# Fitting a helical minibinder to an EVE domain

How do you grip a surface that mixes acidic patches, basic side chains and exposed loop backbone? Water already satisfies such groups, so a binder must replace the hydrogen bonds it displaces. That is the problem posed by our target, an EVE domain-containing protein.

Target: MTAYWLVKSEPDAFSWDQQVAHGVEPWTGVRNHAAKRNLATMRVGDLAFFYHSNIGREIVGVVQVVREAYPDPTVEADELSRDGSNPWLCVDMRAVGKMPSPVTLAMIKAEPGLADLALVRQSRLSVSSVSPQHWAILCRMGGQMDGWKGAEG

Starting 66-residue minibinder: DVRRRYYEILRESREVMRRSREGRRIYRRMRRRVRRGVGSDRSLYWYLRDLYNNFLDENYGDDEDN

Backbone model:
């Protein structure tokens, strides 16, 4: 059963258009423990909303997990655990499809069915889970009712 | 300018993080990464936010980790 997620990216640093251009991109640089635990839970085939933080403040597309969690290669020597191990993780994600209409944070906050969404409740969390019910609401708000055909390959 | 937001995080976090040896160590890492990452670091904003927020949670929040 596919799990659903939301991942945040600062568009001036890495935008949806860059994700599309790269295709598959390692989702590196996560240093929050709750976000790391969420990465560790992801399975190949899981879907995530790509959310533009700060400037756009909107869901703009969907990515798919194509490699499950592995040690984040951007960890430097002074970030290692005392025993020399790498405590941080990344996954690989590929672009699946653009939201037909972007779903803004303002629209999300105005929707009663999304009041418990982590994007609303946990602004510090850059990788969060999305219930199947919330996923369906968000897709409807963005005009995508028929699933994500790019994810079927 | 994407660097403006990185320096905003550095400015926001400086006073709190300079109060301890560990805070100063983490802050130096953040600052080093901003200088090195000019023009290319896809994850740098959330990297900086995560480091600062972890420090706050460990030093000013409840025990949140298992």
């Amino acid at each position: 059963m596919t799990a659903y997620w939301l991942v945040k990216s600062e568009p001036d640093a890495f935008s949806w258009d860059q994700q599309v251009a790269h295709g598959v991109e390692p989702w590196t640089g996560v240093r929050n423990h709750a976000a790391k635990r969420n990465l560790a839970t992801m399975r190949v085939g899981d879907l995530a909303f790509f959310y533009h933080s700060n400037i756009g403040r909107e869901i703009v597309g969907v990515v798919q997990v194509v490699r499950e969690a592995y040690p984040d290669p951007t960890v430097e020597a002074d970030e290692l655990s005392r025993d020399g191990s790498n405590p941080w993780l990344c996954v690989d994600m590929r672009a699946v499809g653009k939201m037909p209409s972007p779903v803004t944070l303002a629209m999300i906050k105005a929707e009663p069915g999304l009041a418990d969404l982590a994007l609303v409740r946990q602004s510090r969390l850059s990788v969060s889970s999305v219930s199947p019910q919330h996923w369906a609401i968000l897709c409807r708000m963005g005009g995508q009712m028929d699933g994500w055909k790019g994810a079927e390959g | 300018d994407v660097r403006r937001r990185y320096y905003e995080i550095l400015r926001e976090s400086r006073e709190v993080m300079r109060r301890s040896r560990e805070g100063r160590r983490i802050y130096r890492r953040m600052r080093r990464r901003v200088r090195r990452g000019v023009g290319s670091d896809r994850s740098l904003y959330w990297y900086l936010r995560d480091l600062y927020n972890n420090f706050l949670d460990e030093n000013y929040g409840d025990d949140e980790d298992n």

Every structure and binding effect here is computed, and none is measured. Each variant is made from the best design so far, called the template, and compared with it.

## 1. S43A

Would S43A change predicted binding? Yes, it weakens it. Binder Ser43, in helix 3, only grazes target Thr28 and Gly29. Alanine rests against Thr28, but the binder shifts and its Arg29 loses a salt bridge to target Asp78.

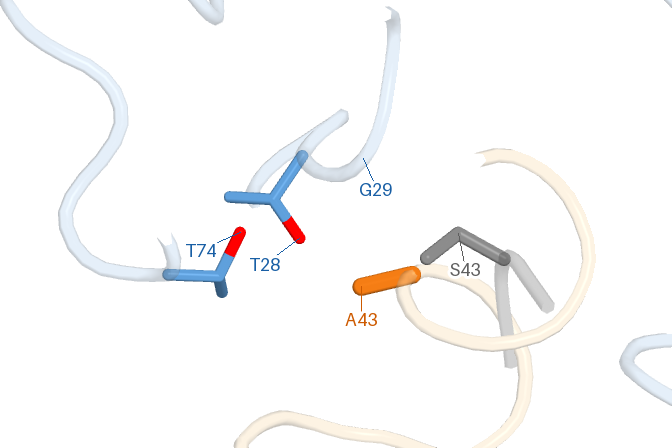
S43A near target Thr28 and Gly29, with the old side chain gray, the new one orange and target residues blue. In every panel, a dashed line is a polar contact in that particular model; the text goes by what most predictions agree on, which may be fewer bonds.

## 2. R29K and Y45T

Should you expect R29K with Y45T to leave binding intact? No, the prediction worsens. In helix 2, lysine lacks arginine's salt bridge and hydrogen bond to target Asp78. In helix 3, threonine loses tyrosine's hydrogen bond to target Asn54. Shorter reach could matter at either position.

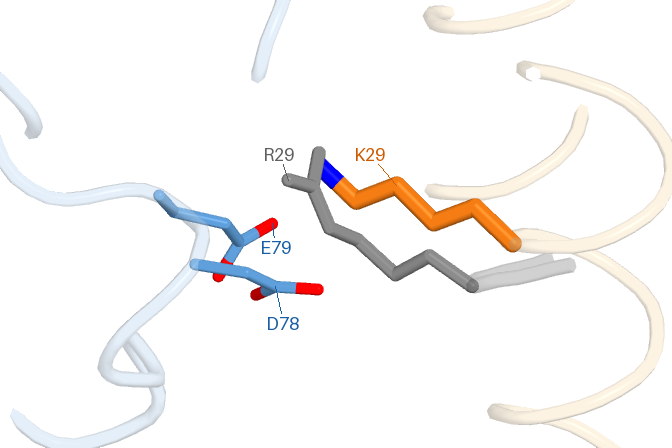
R29K beside target Asp78 and Glu79.

## 3. Y47F and D50Y

Is complex formation favored or disfavored by Y47F with D50Y? It is predicted to be strongly disfavored, and no reliable arrangement emerges. The edits remove a hydroxyl bonded to target Glu79 and a carboxylate bonded to the backbone of target Arg31 and Asn32. Either loss might be responsible.

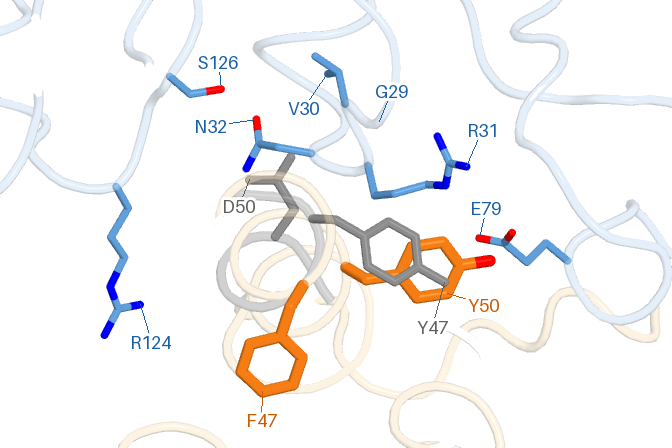
D50Y and Y47F, overlaid on the template's pose, near target Arg31, Asn32 and Glu79.

## 4. D41P and D65S

If your budget covers only improvements, does D41P with D65S qualify? It does: predicted binding rises, and this becomes the template. Neither new residue holds the target, though binder Val2 gains a hydrogen bond to target Asp12, and binder Arg33 a salt bridge to target Glu79. Proline may steady the start of helix 3, but the pair shares the credit.

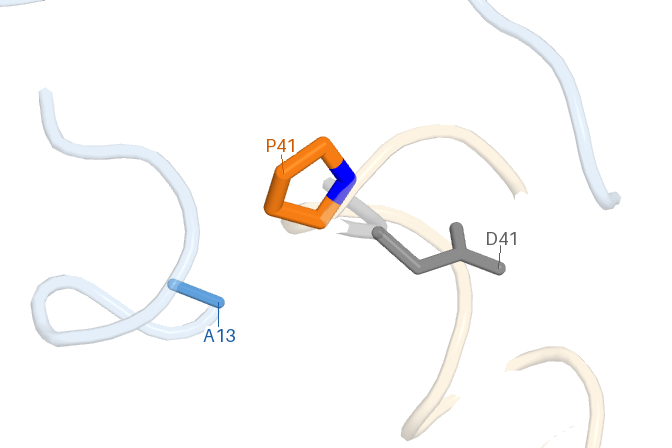
D41P near target Ala13.

## 5. Y27L and S43A

How does Y27L with S43A stack up against the template? It falls far behind in predicted binding. Binder position 27 has no lasting target contact either way. Binder Ser43, however, now hydrogen-bonds to the backbone of target Thr28, which alanine's side chain cannot do.

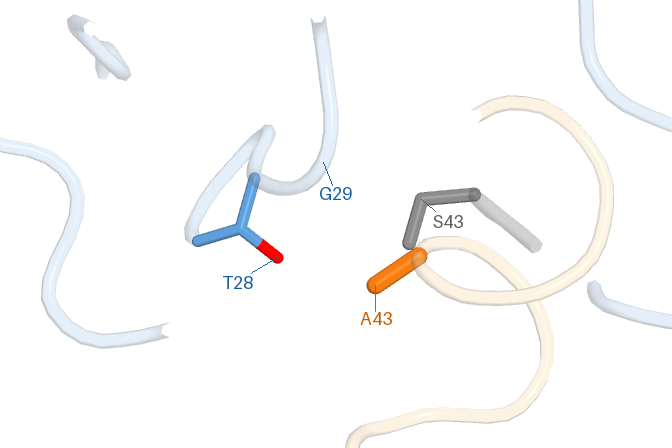
S43A beside target Thr28 and Gly29.

## 6. W46Q and N59Y

Would W46Q with N59Y bind any differently? Yes, much more weakly in the model. Binder Trp46 lies against target Lys8, Ser53, Arg124 and Ser126, while the smaller glutamine reaches only the last two. Binder position 59 stays off the target, although an indirect effect is possible.

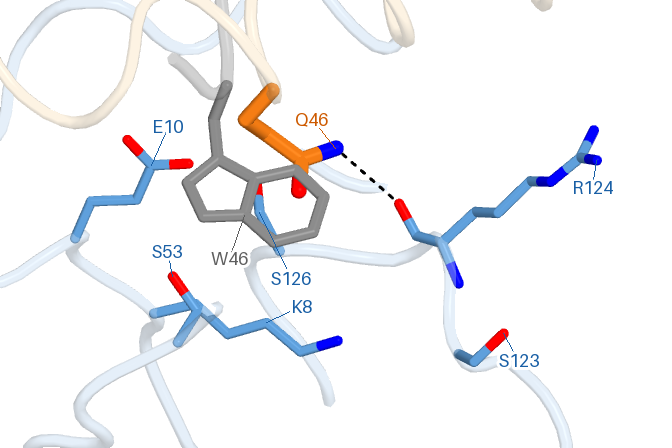
W46Q among target Lys8, Ser53, Arg124 and Ser126.

## 7. P41I and N53E

Should you expect P41I with N53E to change binding? Yes, the prediction is far worse, with no dependable placement. Binder Pro41 has no steady target contact, while binder Asn53 leans on target Arg124. Glutamate would seem to suit an arginine neighbor, so the contacts leave this unexplained.

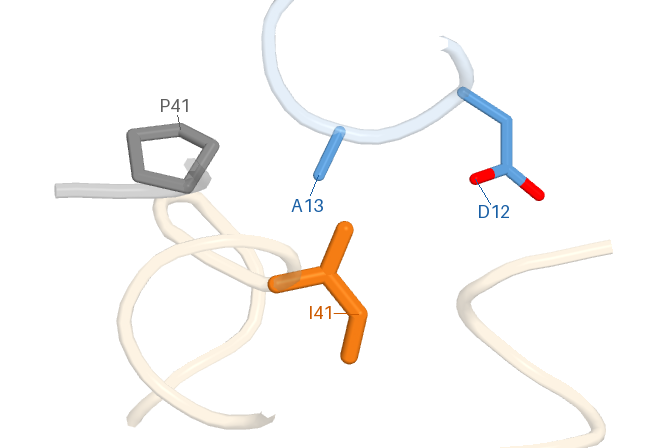
P41I, overlaid on the template's pose, near target Asp12 and Ala13.

## 8. S43A

Does S43A alone favor or disfavor complex formation on this template? The model strongly disfavors it. Alanine touches target Thr74, but serine's hydrogen bond to the backbone of target Thr28 is gone. In this setting, the hydroxyl appears to help position helix 3.

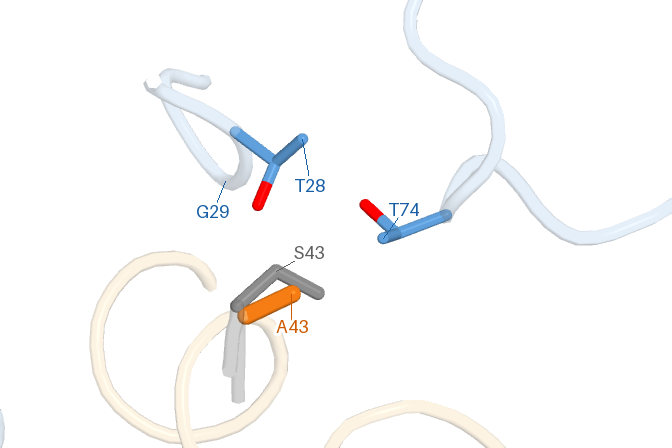
S43A near target Thr28 and Thr74, with the old binder overlaid on the new pose.

## 9. W46Y

With money only for better binders, would you order W46Y? No, predicted binding drops sharply. Tyrosine abandons tryptophan's contacts, including the hydrogen bond to target Ser53, and settles against target Gly29 as the binder moves. An aromatic ring alone seems insufficient.

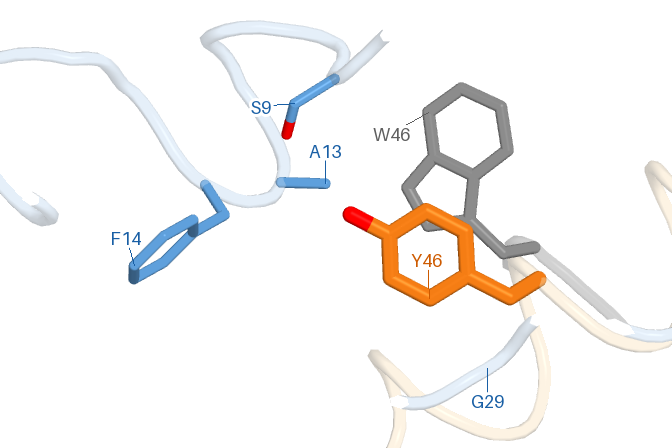
W46Y near target Phe14 and Gly29, with the old binder overlaid on the new pose.

## 10. Y45L

Where does Y45L stand against the template? Far behind in modelled binding, with no convincing complex. Binder Tyr45 presses against target Glu10 and Asn54 and hydrogen-bonds to the latter. Leucine has neither ring nor hydroxyl, and probably fits this polar patch poorly.

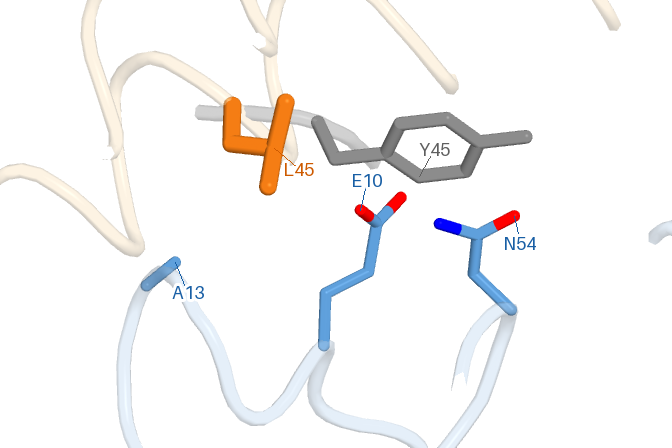
Y45L beside target Glu10, Ala13 and Asn54.

## 11. R33K and Y45S

Would R33K with Y45S alter predicted binding? Yes, it becomes much weaker. Lysine keeps arginine's salt bridge to target Glu76 but loses the one to Glu79. Serine, like threonine earlier, misses target Asn54, again suggesting that reach matters.

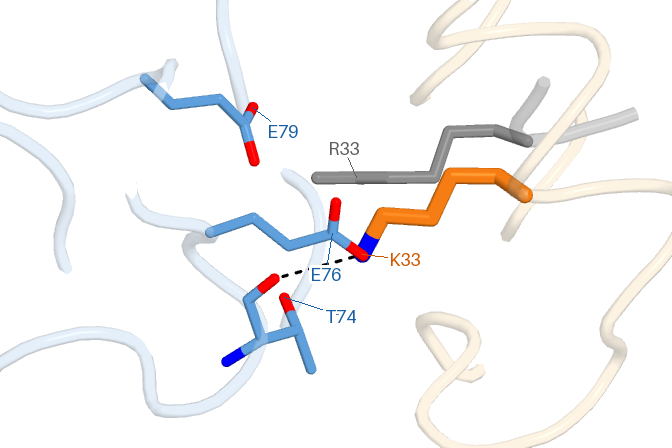
R33K beside target Glu76 and Glu79.

## 12. R32V and Y47R

Should R32V with Y47R leave binding as it is? No, the prediction deteriorates greatly, and the binder cannot be placed with confidence. Valine cannot make arginine's salt bridges to target Glu76 and Asp78. Binder Tyr47 lies against target Arg31, which might repel an incoming arginine.

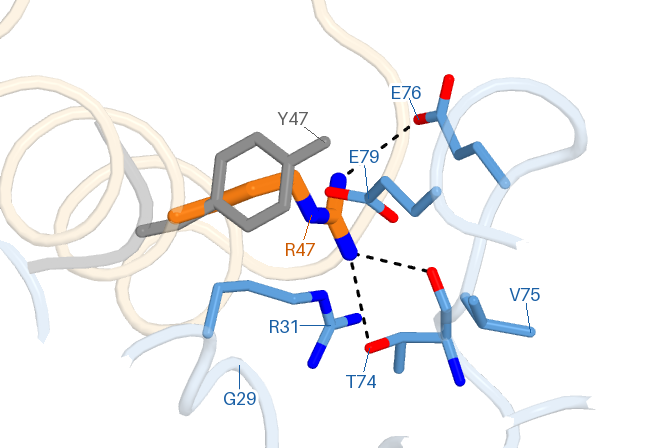
Y47R near target Arg31 and Glu79.

## 13. W46Q and D62E

Is the complex favored or disfavored by W46Q with D62E? It is predicted to be favored, and both edits enter the template. Glutamine trades tryptophan's contacts for packing against target Gly29 and Val30 and a hydrogen bond to Ser126. In the binder's tail, the longer Glu62 hydrogen-bonds to target Ser123, where aspartate had no steady partner. Since W46Q fared badly alongside N59Y, its value may depend on its companion.

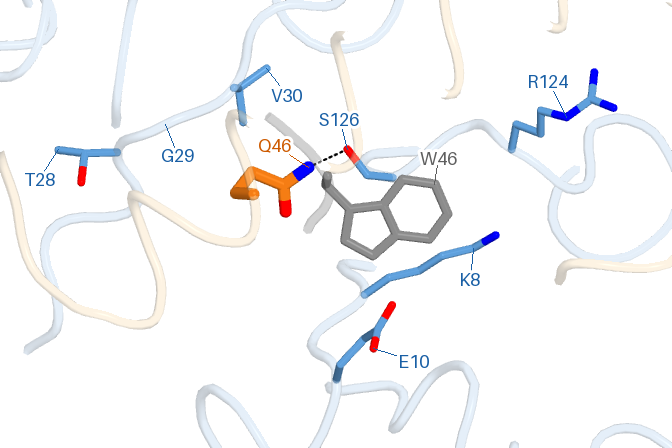
W46Q beside target Gly29, Val30 and Ser126.

## 14. R5K and N54Y

If you can afford only gains, does R5K with N54Y qualify? No, predicted binding plunges, leaving no trustworthy pose. Binder Arg5 pairs with target Glu10, and binder Asn54 hydrogen-bonds to target Asn32 and the backbone of Arg31. Lysine's different geometry or tyrosine's bulk could disturb these links.

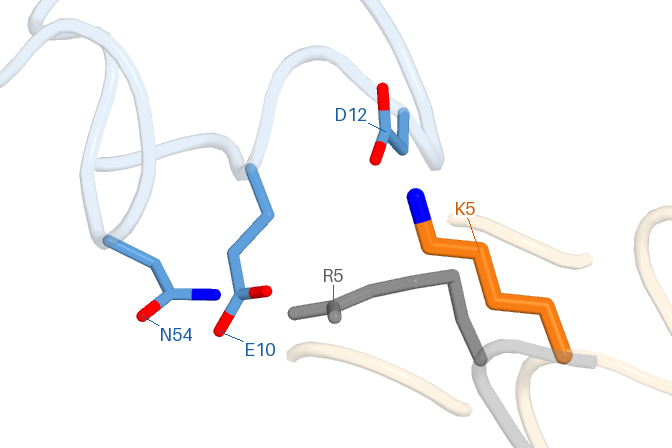
R5K, overlaid on the template's pose, near target Glu10 and Asp12.

## 15. Q46W and N66D

How does Q46W with N66D compare with the template? It trails in predicted binding. Tryptophan recovers its former contacts, but the binder's last residue lets go of target Tyr51, Leu105, Leu119 and Ser123. Losing that tail anchor may outweigh anything tryptophan offers.

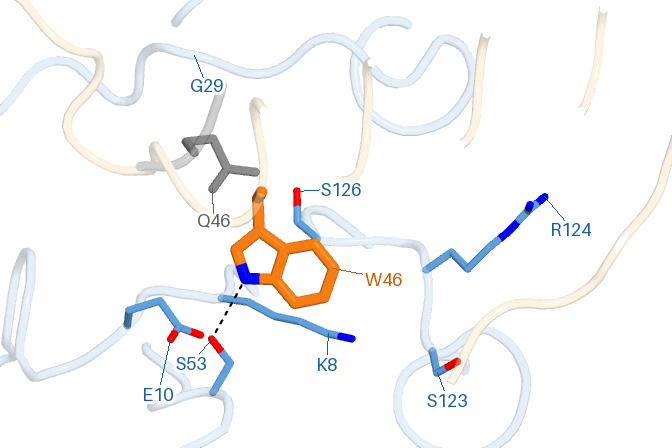
Q46W among target Lys8, Ser53, Arg124 and Ser126.

## 16. R42V and D63Y

Would R42V with D63Y bind differently? Yes, more weakly by prediction. Valine still touches target Phe14 and Trp27, but loses arginine's salt bridge to Glu25 and hydrogen bonds to Pro26 and Thr28. Tyrosine gives up aspartate's links to target Ser123 and Arg124. Both edits remove a charge pair, and either could contribute.

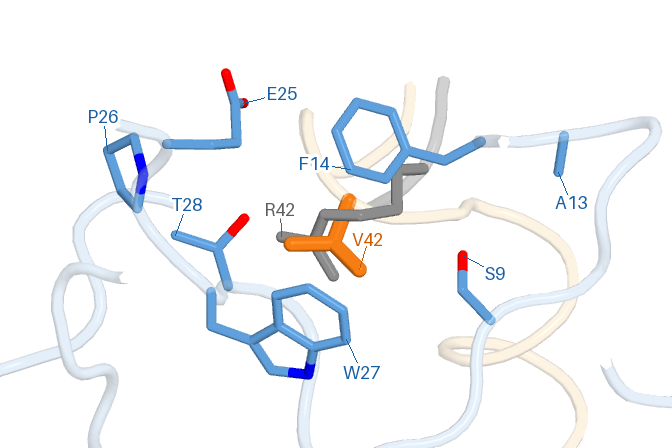
R42V beside target Phe14, Glu25 and Trp27.

## 17. D57Q and E62L

Should you expect D57Q with E62L to change binding? Yes, the computed result is much worse. Neutral glutamine loses the salt bridge to target Arg124, and leucine loses the hydrogen bonds to target Ser123. This target loop appears to prefer acidic partners.

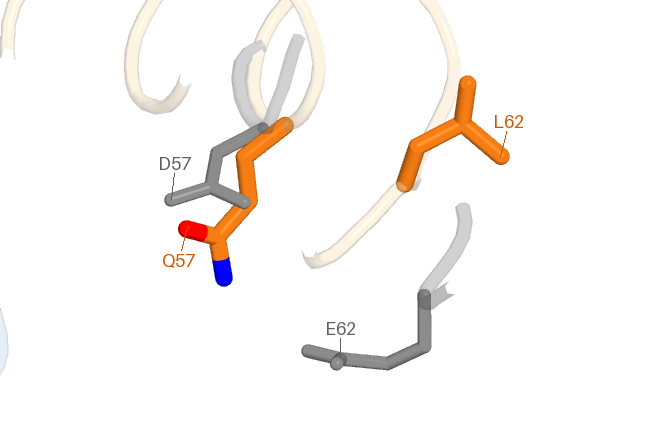
E62L and D57Q, with the old binder overlaid on the new pose and no target residue close enough to draw.

## 18. S43A

Is complex formation favored or disfavored by S43A on this template? It is predicted to be favored, and the edit is kept. Alanine gives up hydrogen bonds to target Thr28 and Gly29 but stays against Thr28. Meanwhile, binder Val2 gains packing with target Asp12, and binder Arg5 with target Glu10 and Ile55. The same edit hurt earlier templates, so perhaps Gln46 and the attached tail now let the binder settle without that hydroxyl.

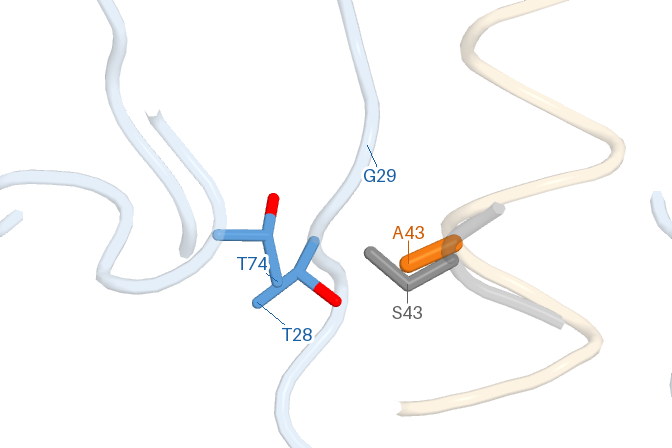
S43A near target Thr28, Gly29 and Thr74.

## What this target wants

The best design carries D41P, S43A, W46Q, D62E and D65S, and its predicted binding is far better than the start's.

Final sequence: DVRRRYYEILRESREVMRRSREGRRIYRRMRRRVRRGVGSPRALYQYLRDLYNNFLDENYGEDESN

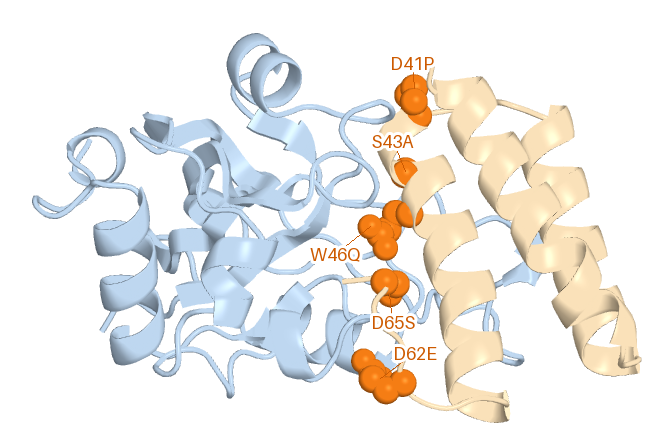
The final complex, with the target pale blue, the binder pale orange and side chains changed from the start as orange spheres.

The predictions favor binder arginines facing the target's acidic patches: Arg5 at Glu10 and Asp12, Arg42 at Glu25, and Arg32, Arg33 and Arg36 around Glu76, Asp78 and Glu79. Along binder helix 3, they favor tyrosines at 45 and 47, with compact, polar Asp50 and Asn54 bonding to target backbone. Binder Asp57, Glu62 and Asp63 supply acidic partners for target Ser123 and Arg124, while binder Asn66 fastens the tail. Many of these preferences rest on paired edits or on contacts alone.

The predictions discourage shortening binder Tyr45, removing charge pairs, or putting bulky rings at binder positions 50 and 54. They favor Ala43 and Gln46 only in designs whose tail also engages the target, so retest such edits whenever the template changes.